Side-chain substitutions in a minibinder against Staphylococcus aureus PtpB

A binder at this site on PtpB, a low molecular weight protein tyrosine phosphatase of Staphylococcus aureus, faced a mixed chemical surface. Hydrophobic side chains lay among histidines, charged groups and loop backbone, so covering them meant also accommodating polar groups that would otherwise bond to water.

Target sequence: MKILFVCTGNTCRSPLAESIAKEVMPNHQFESRGIFAVNNQGVSNYVEDLVEEHHLAETTLSQQFTEADLKADIILTMSYSHKELIEAHFGLQNHVFTLHEYVKEAGEVIDPYGGTKEMYVHTYEELVSLILKLKDIIC

Starting sequence of the 73-residue binder: MTIEEGVEELKNHLIHFEDFLFQLKTEEQTRKFLKLFFKVFLSDEADPNFDDKDMEEIFNRLFDYAIEKYLLQ

The two are predicted to dock like this:
């Protein structure tokens, strides 16, 4: 399967989700995108630190979400606003969900941008929990 | 971040939606889309020091820009 994680800038939440998912599920293809990305930016320093500390897959550079990305098998957004904007732009899609929604949890992945190291650690722990539930569904 | 910088940043992101924005036919349709667009900004990119009046001004400037560029053309 090809699965995309989507957040706003593609420098915090979605690339961290991508690196976790690649480590946990090496037999599937994971990528990430931003709804408001500047292409070819590196991830935030706290994300790099978490990836190194936890020996996760190497991070990727930011990429803007485009119509071509609708070809993915599943699109998993960090928030409802990301999903809503994709649907407003391209029409209703049967394969676009929030990550929480897909794994039957309430909530959204809160943006740690501009926050403390502790907020990034919380985001990491939440993403690990959600992605382990994702693994139970798609494997 | 200033109000002017926030507006300019949003204009730069709006470019990715131009094919859709040019298809809209009314101010109401444009406003509805921009509210969703702006919701992402409010949750993820907005400077936490902006008050409600700052946010309203940013939105109104973005809306006026989008009307001039995409609807009244």
């Amino acid at each position: 399967m090809k699965i995309l994680f989507v957040c706003t800038g593609n420098t915090c939440r979605s690339p961290l989700a991508e690196s976790i998912a690649k480590e946990v599920m090496p037999n599937h293809q994971f990528e990430s995108r931003g709804i408001f990305a500047v292409n070819n930016q590196g991830v935030s320093n706290y994300v790099e630190d978490l990836v190194e500390e936890h020996h996760l897959a190497e991070t990727t550079l930011s990429q803007q979400f485009t119509e071509a990305d609708l070809k993915a098998d599943i699109i998993l957004t960090m928030s409802y606003s990301h999903k809503e904007l994709i649907e407003a732009h391209f029409g209703l899609q049967n394969h676009v969900f929030t990550l929480h929604e897909y794994v039957k949890e309430a909530g959204e992945v809160i943006d740690p941008y501009g926050g403390t190291k502790e907020m990034y650690v919380h985001t990491y722990e939440e993403l690990v929990s959600l992605i382990l539930k994702l693994k139970d569904i798609i494997c | 971040m200033t109000i002017e910088e926030g507006v300019e940043e949003l204009k730069n992101h709006l470019i990715h939606f131009e094919d859709f924005l040019f298809q809209l036919k009314t101010e109401e349709q444009t406003r509805k889309f921009l509210k969703l667009f702006f919701k992402v900004f409010l949750s993820d990119e907005a400077d936490p020091n902006f008050d409600d009046k700052d946010m309203e001004e940013i939105f109104n400037r973005l809306f006026d820009y989008a009307i001039e560029k995409y609807l009244l053309q």

All structures and outcomes came from computation, with no experimental measurement. Each variant was built on the best design so far and compared with it.

Under the F17H substitution in binder helix 1, interaction with the target was predicted to be strongly disfavoured. Phenylalanine had rested against target F36, L85 and H89. Histidine formed a hydrogen bond to H89 but no longer reached F36, which suggested that the smaller, more polar ring covered this patch poorly.

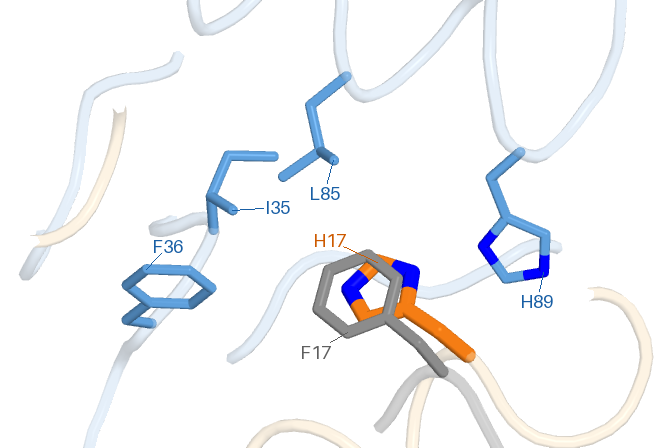
F17H with target I35, F36, L85 and H89, showing the old side chain in gray, the new one in orange and target residues in blue. Here and below, any dashes link polar atoms that lie close in one sampled model; some don't hold up in repeat predictions, and the text doesn't count them.

The variant combining F17Y and F20K came out far ahead in the predictions and became the best design so far. Y17 kept the contacts with target F36, L85 and H89 and added a hydrogen bond to the I35 backbone, while K20 lay against H89 as phenylalanine had. Adding a hydroxyl without giving up the ring was a plausible benefit, although neither substitution was tested alone.

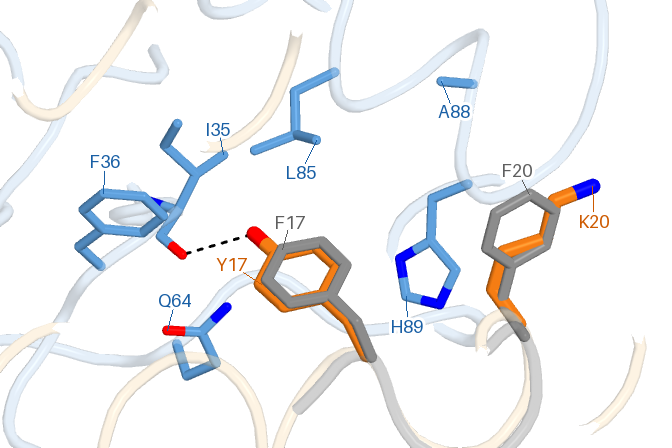
F17Y and F20K with target I35, F36, L85 and H89.

With D19H and S43T, predicted affinity stayed about level, and neither was kept. Binder D19 had been hydrogen-bonded to target H89, whereas histidine found no stable partner. Serine and threonine at position 43 both only grazed target S81.

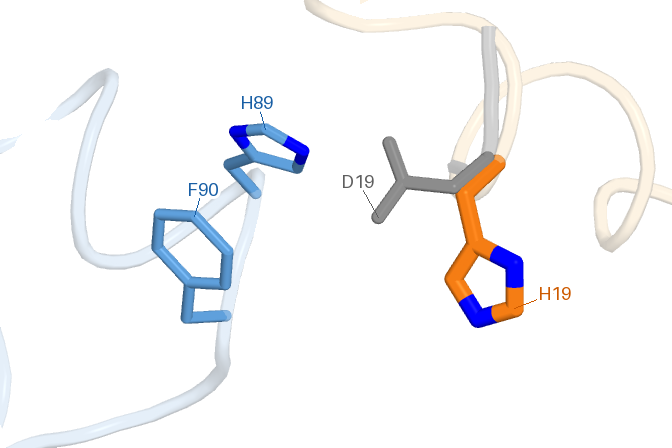
D19H with target H89 and F90.

Under F37V in binder helix 2, the modelled interaction was slightly favoured, and the substitution was carried forward. Valine still met target F36 but gave up L85. Elsewhere, binder H16 gained a hydrogen bond to the target A37 backbone and binder V40 reached target H82, so the smaller side chain may have let its neighbours settle.

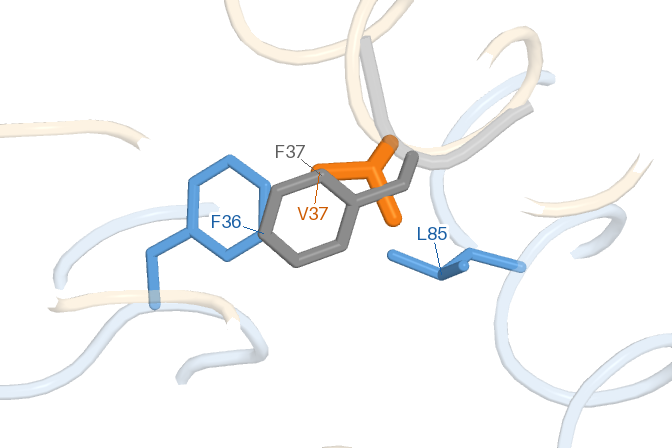
F37V with target F36 and L85.

The Y17G and V37L variant was predicted to fall far behind the best design so far. No reliable bound arrangement emerged, so its contacts could not be read. Glycine removed the ring spanning target F36, L85 and H89 and also tends to destabilise helices, but a contribution from V37L could not be excluded.

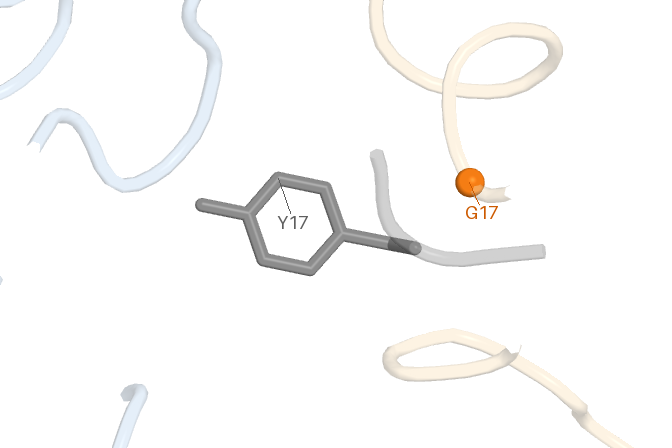
Y17G, with the previous binder superimposed on the new pose and no target residue near enough to draw.

With H13L and E45M, computed affinity went down. Leucine touched target F36 as histidine had, and methionine added F36 to the existing contact with target T8. However, binder H16 lost its bond to the target A37 backbone and binder V40 left target H82, hinting at a shift in the overall fit.

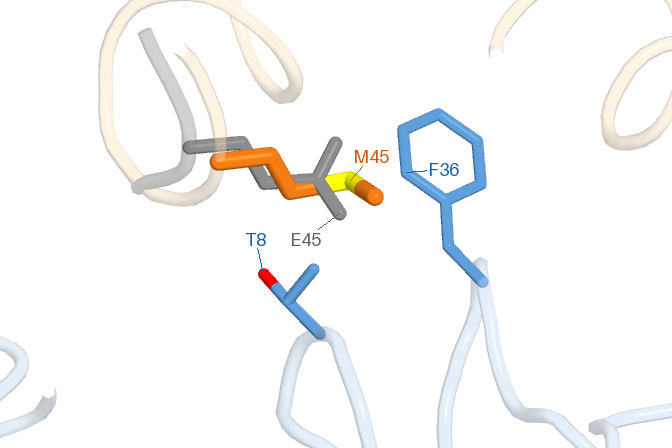
E45M with target T8 and F36.

Under H16L and K20Y, binding was predicted to be disfavoured. L16 lay against target F36 and Q64, but its side chain could not hydrogen-bond to A37. Y20 bonded to the target A88 backbone while binder D19 lost hold of target H89. The new contacts apparently did not make up for what the pair disturbed.

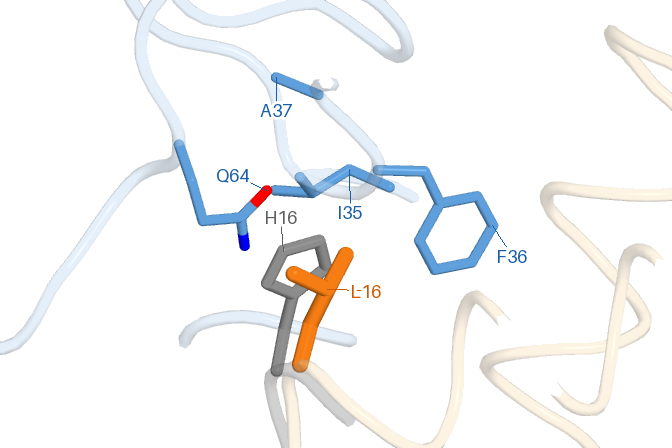
H16L with target I35, F36, A37 and Q64.

The K20H and D44Q variant trailed far behind in the calculations. Binder D44 had formed a salt bridge with target R13 and hydrogen bonds to T8 and H82, despite the nearby negative charge of D111. Glutamine, longer and neutral, only skimmed T8 and D111. Because H20 kept its contact with target H89 and added a bond to the A88 backbone, loss of the aspartate network was the likelier cause.

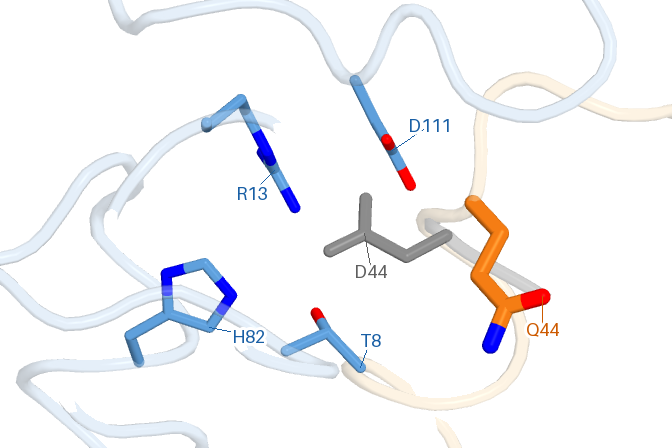
D44Q with target T8, R13, H82 and D111.

With H13L alone, predicted affinity dropped sharply. Leucine again met target F36, but binder V40 traded target T8 and H82 for L85, and binder H16 lost its bond to target A37. Histidine's flat, polar ring may have helped to position the binder. The milder loss when E45M accompanied H13L suggested that methionine had partly compensated.

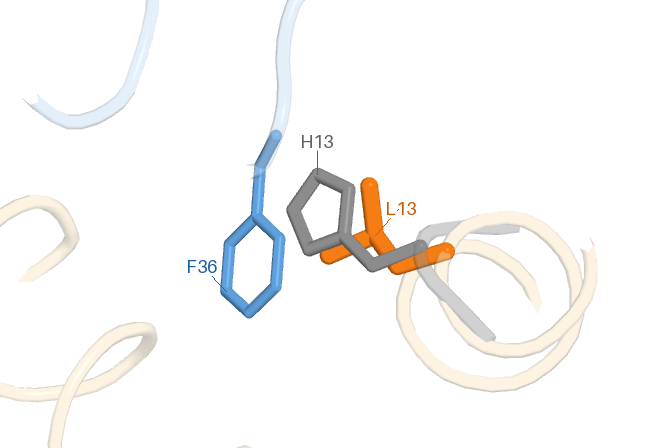
H13L with target F36.

Under D19L, the computed interaction was strongly disfavoured. Leucine lost the aspartate's contact with target H89, but so had histidine in the earlier variant that came out level. The difference may have lain farther away, since here the salt bridge from binder K39 to target E84 and the hydrogen bond from binder D44 to target H82 also disappeared.

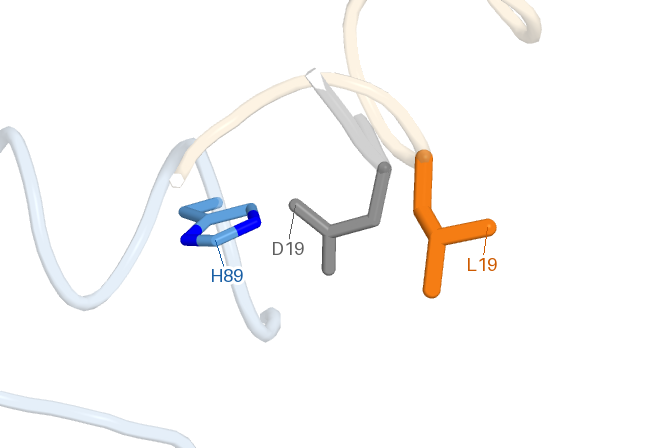
D19L with target H89.

The H16P and V37F variant was predicted to rank behind the best design so far. Proline stayed against target Q64 without bonding to A37, and probably strained helix 1. Binder F37 regained target L85, but this reversed a slightly favourable substitution, and binder Y17 and V40 both lost some of their packing.

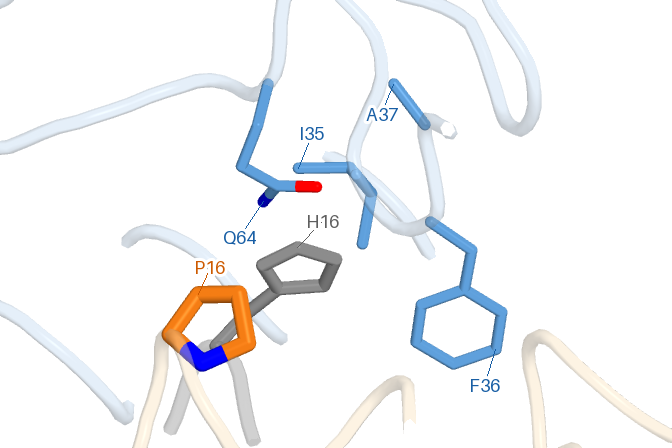
H16P with target I35, F36, A37 and Q64.

With K20T and E45V, modelled affinity fell steeply. Threonine hydrogen-bonded to the backbone and side chain of target H89, while binder D19 lost contact with that residue. Valine only brushed target T8, where glutamate had rested, and F36. Both new residues are β-branched and may have suited the helices poorly, but their effects were not separated.

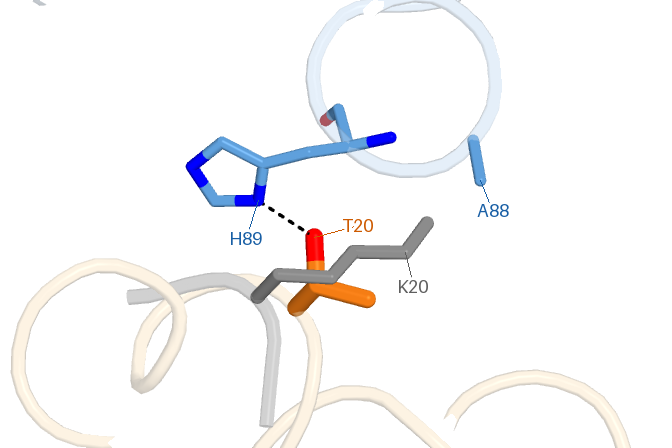
K20T with target A88 and H89.

Under H13F and H16N, interaction with the target was expected to be disfavoured. Phenylalanine preserved the contact with target F36, and asparagine stayed against Q64 but lost the bond to the A37 backbone. This pair alone could not show which substitution was responsible.

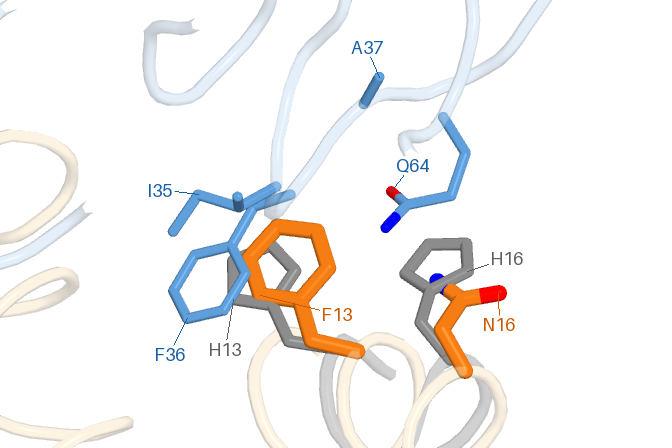
H13F and H16N with target I35, F36, A37 and Q64.

The H13M and Y17Q variant placed far behind in the predictions. Methionine still touched target F36. Glutamine kept the bond to the target I35 backbone, touched F36 and bonded to H89, but lacked tyrosine's packing against L85 and H89. Hydrogen bonds seemed a poor replacement for the ring, though the change at position 13 may have shared the blame.

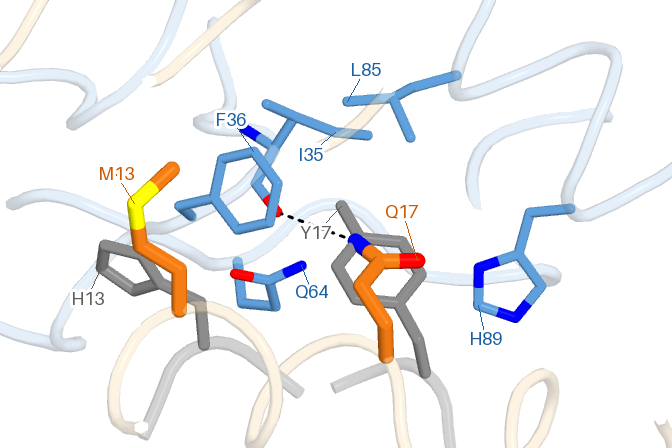
H13M and Y17Q with target I35, F36, L85 and H89.

With F33L and V40L, predicted affinity declined. L33 scarcely reached target L85 and A88, which phenylalanine had covered, and L40 exchanged target T8 for L85. Binder H16 and Y17 lost their bonds to the target backbone, as might happen if redistributing bulk along helix 2 displaced helix 1.

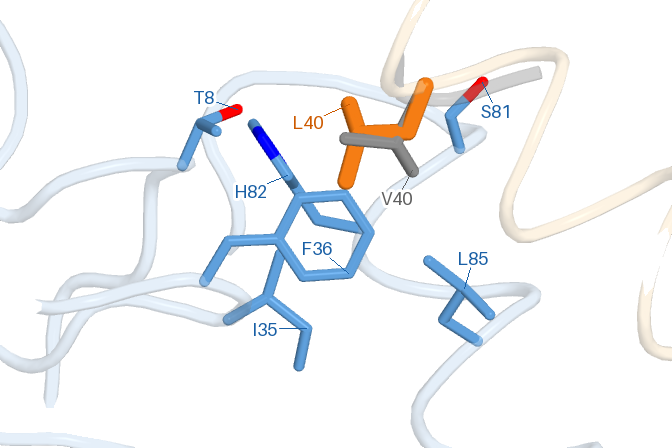
V40L with target T8, I35, F36, S81, H82 and L85.

Under F41W and S43Q, binding was predicted to be slightly favoured, and this variant became the best design so far. Glutamine formed hydrogen bonds to target S79 and S81, where the shorter serine had made no lasting contact. Tryptophan, like phenylalanine, only grazed target F36. The contacts pointed to glutamine's reach, although no variant isolated it.

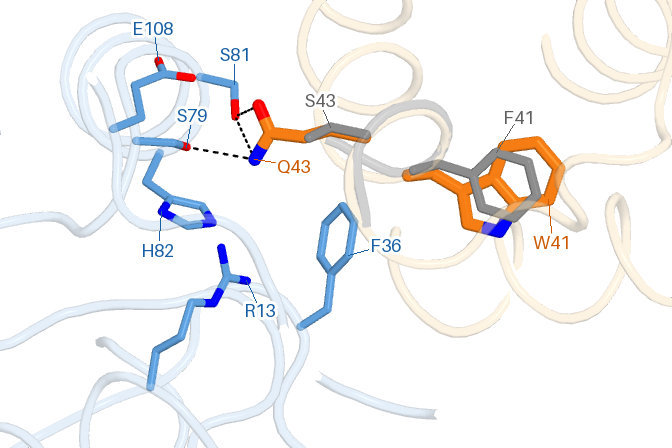
F41W and S43Q with target F36, S79, S81 and H82.

H16N alone came out about level with that design in the calculations and was not kept. Asparagine remained against target Q64 but lost histidine's hydrogen bonds to Q64 and the A37 backbone. Those bonds therefore seemed dispensable, and H13F became the likelier source of the earlier paired loss, although the two backgrounds differed.

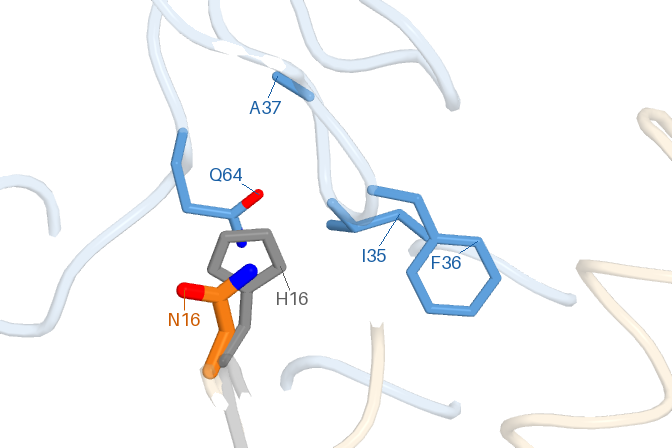
H16N with target I35, F36, A37 and Q64.

The best design overall carried F17Y, F20K, F37V, F41W and S43Q. It was predicted to bind far better than the starting design, and its interface was modelled with confidence.

Final sequence: MTIEEGVEELKNHLIHYEDKLFQLKTEEQTRKFLKLVFKVWLQDEADPNFDDKDMEEIFNRLFDYAIEKYLLQ

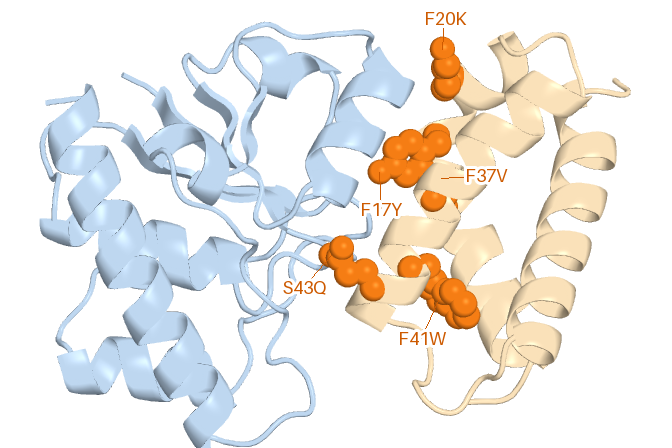
The final complex, with the target in pale blue, the binder in pale orange and side chains that differ from the start as orange spheres.

On binder helix 1, the predictions favoured tyrosine at position 17, with its ring across target F36, L85 and H89 and a hydrogen bond to the I35 backbone. They also favoured histidine at 13 beside target F36, with aspartate at 19 and lysine at 20 beside target H89. Position 16 accepted either histidine or asparagine.

On helix 2, the favoured design placed small hydrophobic residues at 37 and 40 against target F36, and phenylalanine at 33 over target L85 and A88. Polar pairs bordered this core: binder K39 with target E84, binder Q43 with target S79 and S81, and the carboxylate of binder D44 with target R13, T8 and H82.

The predictions argued most directly against histidine at 17 and leucine at 13 or 19. Paired substitutions also cautioned against glycine or proline in helix 1, a neutral residue at 44, and a smaller residue at 33 combined with a larger one at 40. New hydrogen bonds accompanied predicted gains when the hydrophobic core and its charged border were preserved.